Side chains at the interface of a minibinder and a fungal kinase domain protein

The target is a fungal-type protein kinase domain-containing protein from Clonostachys, possibly just one domain of it. Its site combines two helices with neighboring strands and loops, offering both nonpolar and charged surfaces.

Target sequence: MPRDCSPDLPPPEDYTGTSVIWNLWVDIVQETFPMREGYHVRLESEPISGRADCKVYHFEQTRNPKKVEFLGIECKQGHHETQDDSWDLAREQLITYLTGFQGSAKVFGAICMGKNVRFYRFFPAQDDEPATIEEMDENVIRIDRQPQTVVRRLEYIKSSVS

The binder has 80 residues and three helices, and starts as: NDNLSDRQIYHNFRTLKRKVLLRNSGGREHIAMDLAELARVERRLERARREGASESVLRRIARQVQILRAQAAERIRAAQ

This is the structural model for those sequences.
Amino acid sequence: MPRDCSPDLPPPEDYTGTSVIWNLWVDIVQETFPMREGYHVRLESEPISGRADCKVYHFEQTRNPKKVEFLGIECKQGHHETQDDSWDLAREQLITYLTGFQGSAKVFGAICMGKNVRFYRFFPAQDDEPATIEEMDENVIRIDRQPQTVVRRLEYIKSSVS
Amino acid sequence: NDNLSDRQIYHNFRTLKRKVLLRNSGGREHIAMDLAELARVERRLERARREGASESVLRRIARQVQILRAQAAERIRAAQ
């Protein structure tokens, strides 16, 4: 479908909960990790795939400042949120994304599928073992029902890397 | 009512974020979170041992326990 459809008929994907949820994520991440405190939030959006990525980093306060990348968030369309293979694919994509992060001994991730959120701790590859991510919480977090939990996880991550 | 509009969710979350920033979620809570995660991974290792998991799986989980212990210890030291 061409993207220049009638202005009165928005694409269905743009009017799902995904774009509103993504804007919410951007706002909360920028408020939790503000530039005035030395944090940088880098946004990438891939409208064709329906994926949106967010990376948070800061610079060490040393003579030769080094970029320290510590949080990666991937958001996907919500209609996949109950399919196990969609979560498996998202986890593999997150591992790949976080594997490219530099500078930090502690790297965290999150996957948001619609209103369902999971936070992860990243374990880099070592010896003959591949890199992995492991869920920080037993149960999935509903951003619309448990917004306090989302905020607490972000503040925990901030504290862990400060 | 279990479904809020997307705009109401956005408004509620921004309001909640401001309220949480006014409350102290300080170092005690974060240490408790470290220890809760460590305890869950320790239980996972014990279960894997009882169920006869491979040496590779046991080594991986044991390494995660060691990393989580070190990070919890680091946070505890920073709080002293």

Nothing here is measured: every structure and outcome is a computed prediction. Each variant is built on the baseline, the best design so far, and compared with it. Replaced positions belong to the binder, and the residues they contact belong to the target.

1. Q: In helix 1, F13 rests against target L24, I28, P147 and V151, and L16 against P147 and Q148. With F to V at position 13 and L to Y at position 16, is predicted binding tighter or looser? A: Neither; it is about the same, and the baseline stays. V13 keeps I28 and P147, while Y16 keeps both partners. This nonpolar patch apparently accepts different shapes.

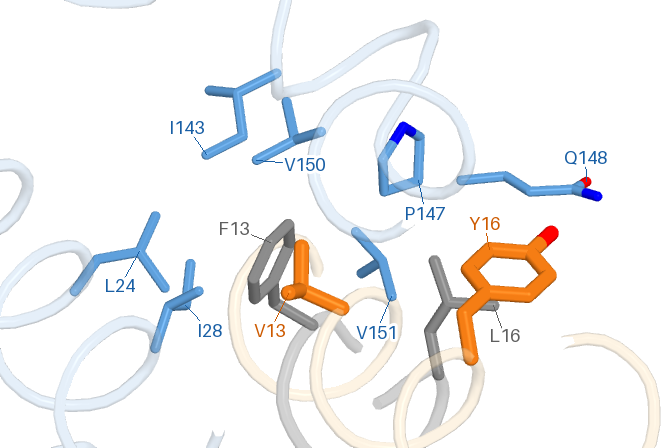
Replacements at 13 and 16 near target I28, P147 and Q148, with old side chains gray, new ones orange and target residues blue. Here and below, any dashes link polar atoms that lie close in one sampled model; some don't hold up in repeat predictions, and the text doesn't count them.

2. Q: R14 has no steady partner, and S56 in helix 3 grazes target E129. Do R to H at position 14 and S to Y at position 56 leave less predicted affinity? A: No, about as much, so neither is kept. H14 hydrogen bonds to E31, and Y56 lies against D128 and E129. These polar surfaces may bind water just as readily.

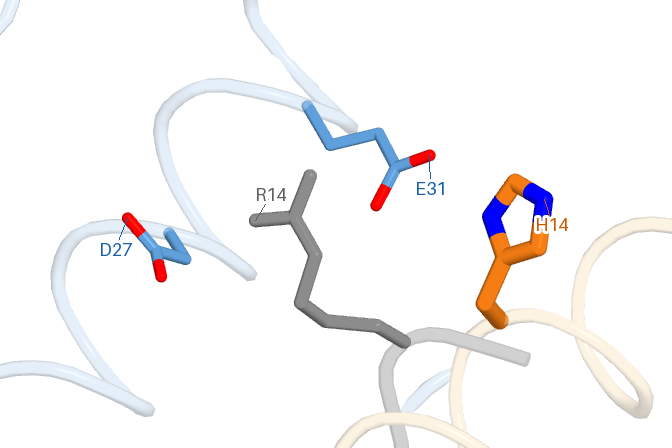
R to H at position 14, near target D27 and E31.

3. Q: I9 in helix 1 touches target D144, and R59 in helix 3 forms salt bridges with D128 and E129. Is the binder predicted to be worse after I to F at position 9 and R to E at position 59? A: Yes, it is worse, and both are dropped. F9 adds I21, L24, K115 and I143, but E59 loses both bridges. Placing an acid beside an acidic loop plausibly outweighs the extra packing, although the ring could also be responsible.

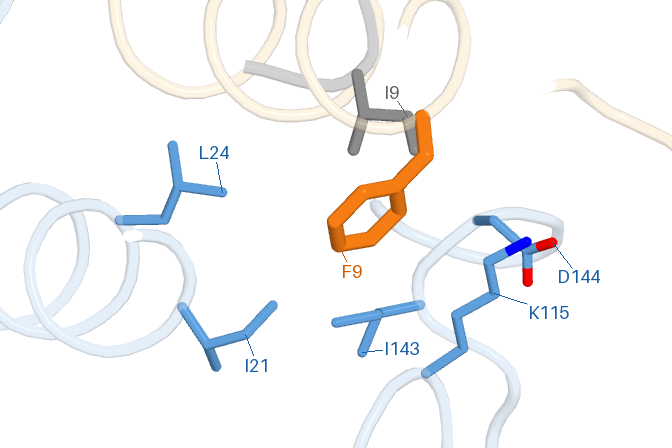
I to F at position 9, near target I21, L24, K115, I143 and D144.

4. Q: F13 covers the target's nonpolar patch, and R44 in helix 2 pairs with target E134. Is a variant with F to R at position 13 and R to K at position 44 expected to bind less well? A: No, about as well; the baseline stands. K44 preserves the salt bridge, while R13 has no steady contact. The ring seems dispensable here, perhaps helped by new helix 3 contacts with target E129 and T132.

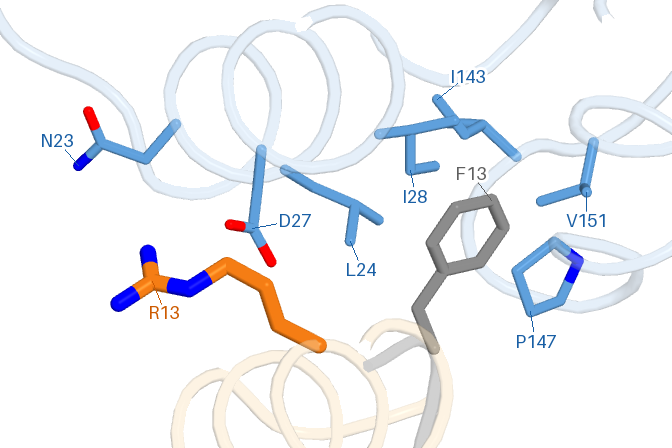
F to R at position 13, near target L24, I28, P147 and V151.

5. Q: Y10 leans on target L24, while Q71 in helix 3 touches K106 and hydrogen bonds to R121. Do the predictions advise against Y to T at position 10 with Q to A at position 71? A: Not necessarily; the pair is neutral and is not kept. T10 only brushes L24 and A71 loses its partners, suggesting those contacts contribute little in this baseline.

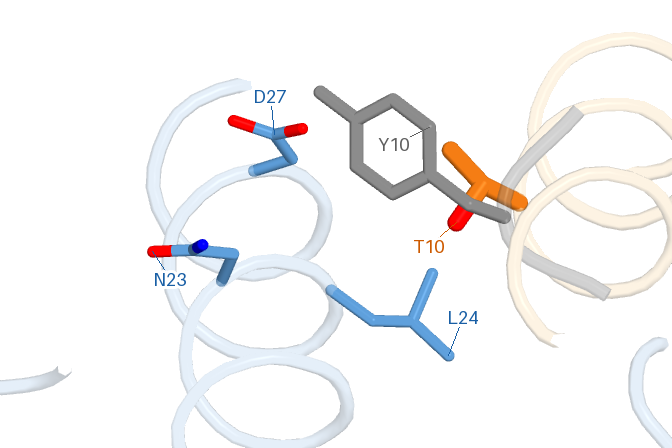
Y to T at position 10, near target N23, L24 and D27.

6. Q: R44 pairs with target E134, while R75 in helix 3 lies on Y156 and hydrogen bonds to S159 and S160. Do R to N at position 44 and R to L at position 75 tighten or loosen predicted binding? A: They loosen it greatly and are discarded. Neither new residue holds a target contact. Asparagine lacks the charge and reach for the bridge, and leucine cannot hydrogen bond to the serines; either loss could dominate.

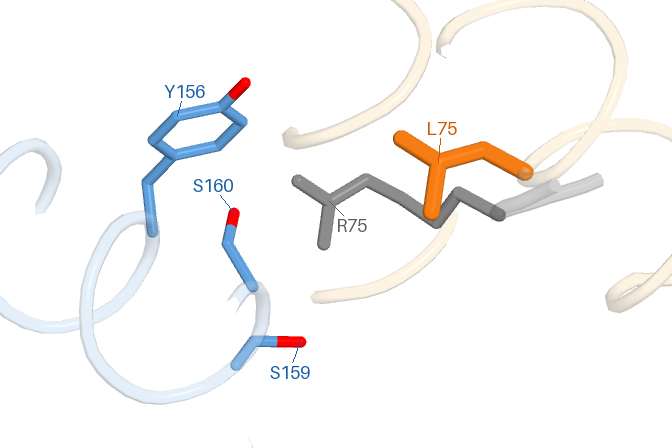
R to L at position 75, near target Y156, S159 and S160.

7. Q: K17 in helix 1 touches target E31, while E37 in helix 2 pairs with R121 and touches M136. Does K to F at position 17 with E to D at position 37 retain less predicted affinity? A: Yes, less, so the baseline remains. F17 meets I28, E31 and V151, and the shorter D37 keeps R121 but loses M136. Removing the positive charge near E31, or the reach to M136, may explain the decline.

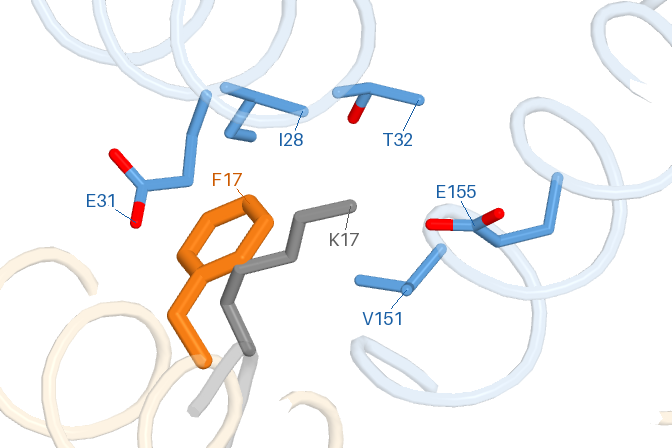
K to F at position 17, near target I28, E31 and V151.

8. Q: In helix 2, E29 pairs with target R152, and M33 lies against R153 and Y156. Is the modelled binder worse after E to D at position 29 and M to Q at position 33? A: No, it binds better and becomes the baseline. D29 keeps the salt bridge. Q33 preserves the packing and adds hydrogen bonds to R153 and the M136 backbone. An amide plausibly suits this partly polar spot, though the replacements are not tested separately.

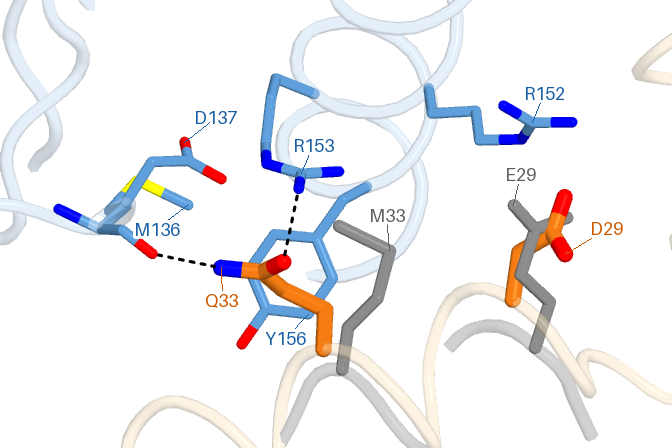
Replacements at 29 and 33, near target M136, R152, R153 and Y156.

9. Q: R7 has no steady partner, while Y10 now touches target L24, D27 and I28 and hydrogen bonds to E31. With R to K at position 7 and Y to R at position 10, is the variant predicted to bind less well? A: Yes, less well, and it is set aside. K7 remains free. R10 keeps L24 and forms a salt bridge with D27, but gives up I28 and E31. Charge probably cannot make up for tyrosine's broader fit in this baseline.

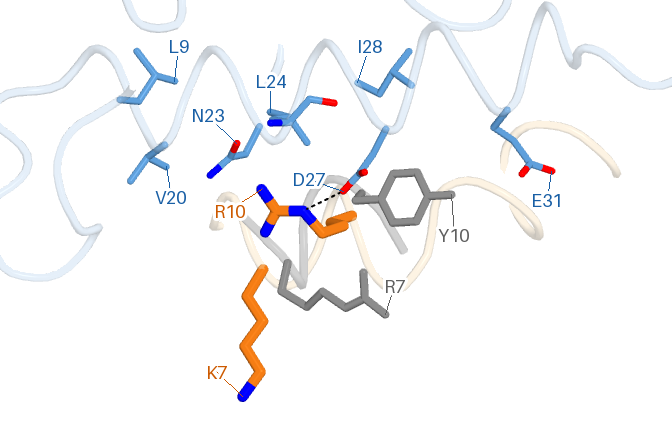
Replacements at 7 and 10, near target L24, D27, I28 and E31.

10. Q: Y10 holds those same contacts, and E74 in helix 3 grazes target K106. On the predictions, should Y to A at position 10 with E to D at position 74 be avoided? A: Yes, computed binding drops, and neither is kept. A10 scarcely reaches L24, and D74 has no steady partner. Losing tyrosine is the likelier cause; threonine may have been tolerated earlier because Y10 then touched only L24.

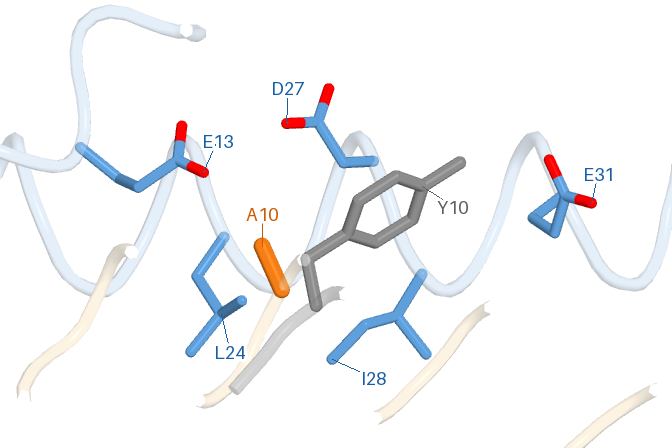
Y to A at position 10, near target L24, D27, I28 and E31.

11. Q: L16 touches target P147 and Q148, while D34 in helix 2 touches and hydrogen bonds to Y156. With L to E at position 16 and D to A at position 34, is binding expected to be tighter or looser? A: Tighter, and this becomes the baseline. Both retain their packing, though A34 loses the hydrogen bond. Binder E37 now touches target Y156, and binder R40 gains a salt bridge with target E135. Alanine may stabilize the helix or relieve acidic crowding, but neither replacement can be credited alone.

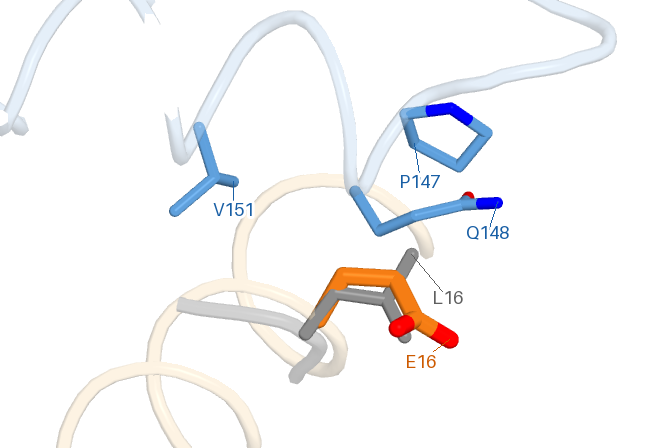
L to E at position 16, near target P147, Q148 and V151.

12. Q: K17 now binds target E31 through a salt bridge and a backbone hydrogen bond, and touches V151; R60 in helix 3 touches E129. Do K to S at position 17 and R to K at position 60 leave less predicted affinity? A: Yes, far less, so both are rejected. K60 keeps its contact, but S17 only skims I28, E31 and V151. As with phenylalanine, losing the long, positive side chain at 17 is a likely cause.

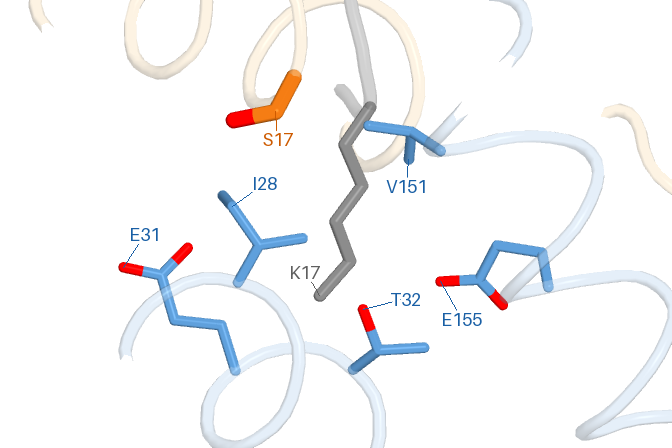
K to S at position 17, near target I28, E31 and V151.

13. Q: D29 pairs with target R152. R40 in helix 2 pairs with E135 and E138, hydrogen bonds to the E135 backbone and touches D137. Is the binder predicted to be worse after D to Q at position 29 and R to Y at position 40? A: Yes, much worse; the baseline is unchanged. The binder shifts, with Q29 grazing S159 and Y40 lying against R121 and M136. Binder H30 loses target E155, Y156 and S159. The lost salt bridges probably held helix 2 in place.

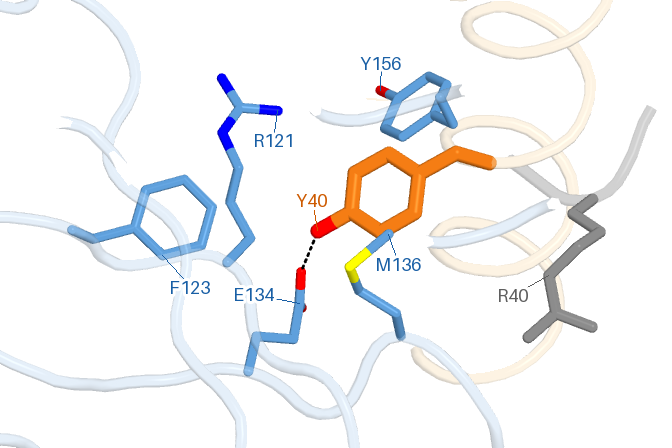
R to Y at position 40 near target R121 and M136, with the old binder laid onto the new pose.

14. Q: L21 in helix 1 touches target E155, and S56 grazes D128 and E129. With L to V at position 21 and S to P at position 56, is the variant expected to bind less well? A: No, about as well, and the baseline stays. V21 still reaches E155, and P56 just brushes E129. Both positions seem peripheral.

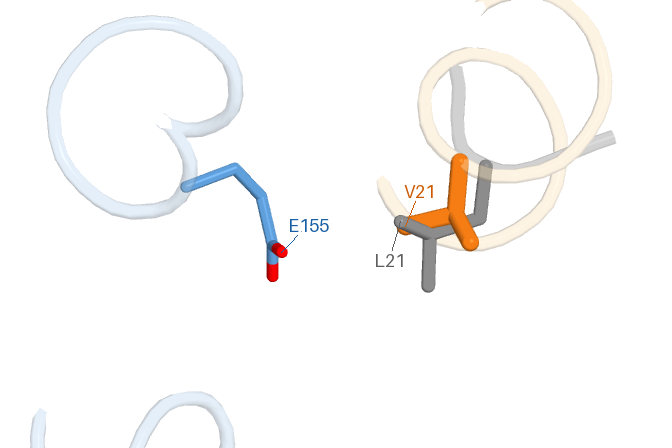
L to V at position 21, beside target E155.

15. Q: R14 now pairs with target E31, while R75 lies on Y156 and hydrogen bonds to S159 and S160. Do the predictions warn against R to H at both positions 14 and 75? A: No; the pair is neutral and is not adopted. H14 hydrogen bonds to E31. H75 touches all three partners and hydrogen bonds to S160, suggesting that packing with polar bonding, which leucine fails to supply, suffices here.

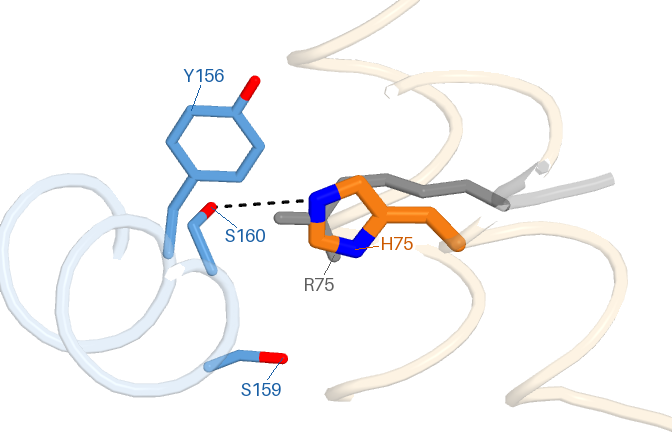
R to H at position 75, near target Y156, S159 and S160.

16. Q: D2, in the opening loop, pairs with target R145 but sits near the like-charged D144; Q71 hydrogen bonds to R121 and Y156. Do D to E at position 2 and Q to M at position 71 tighten or loosen modelled binding? A: Neither, so the baseline stands. E2 leaves both attraction and repulsion behind, which may cancel. M71 rests against K106 and R121; as with alanine, the hydrogen bonds appear expendable.

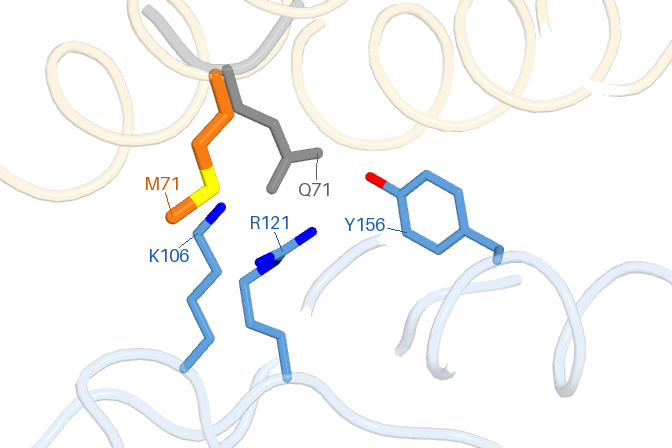
Q to M at position 71, near target K106, R121 and Y156.

The best design is variant 11, carrying L to E at position 16, E to D at position 29, M to Q at position 33 and D to A at position 34. It is predicted to bind far better than the start, with a confidently modelled interface.

Final sequence: NDNLSDRQIYHNFRTEKRKVLLRNSGGRDHIAQALAELARVERRLERARREGASESVLRRIARQVQILRAQAAERIRAAQ

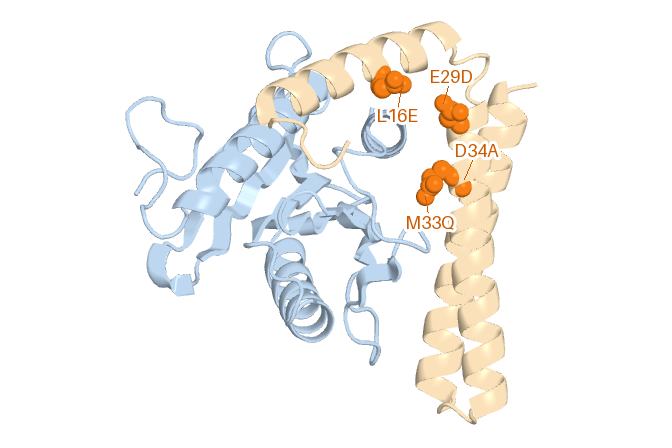
The final complex, with the target pale blue, the binder pale orange and side chains that differ from the start as orange spheres.

Because replacements come in pairs, individual preferences remain inferences. On binder helix 1, the predictions favor tyrosine at 10 across target L24, D27, I28 and E31, and lysine at 17 against E31. On helix 2, they favor an acid at 29 for target R152, glutamine at 33 for R153 and the M136 backbone, glutamate at 37 for R121, arginine at 40 for E135 and E138, and a positive residue at 44 for E134. Glutamate at 16 with alanine at 34 is also favored. On helix 3, they favor arginine at 59 facing the target's acidic loop, and arginine or histidine at 75 against target Y156, S159 and S160.

Binder positions 2, 13, 14, 21, 56 and 71 appear tolerant of the replacements tried. The predictions discourage neutralizing or reversing the charges at 17, 29, 40, 44 and 59, stripping the tyrosine from 10 once it is fully engaged, and placing a purely nonpolar side chain at 75.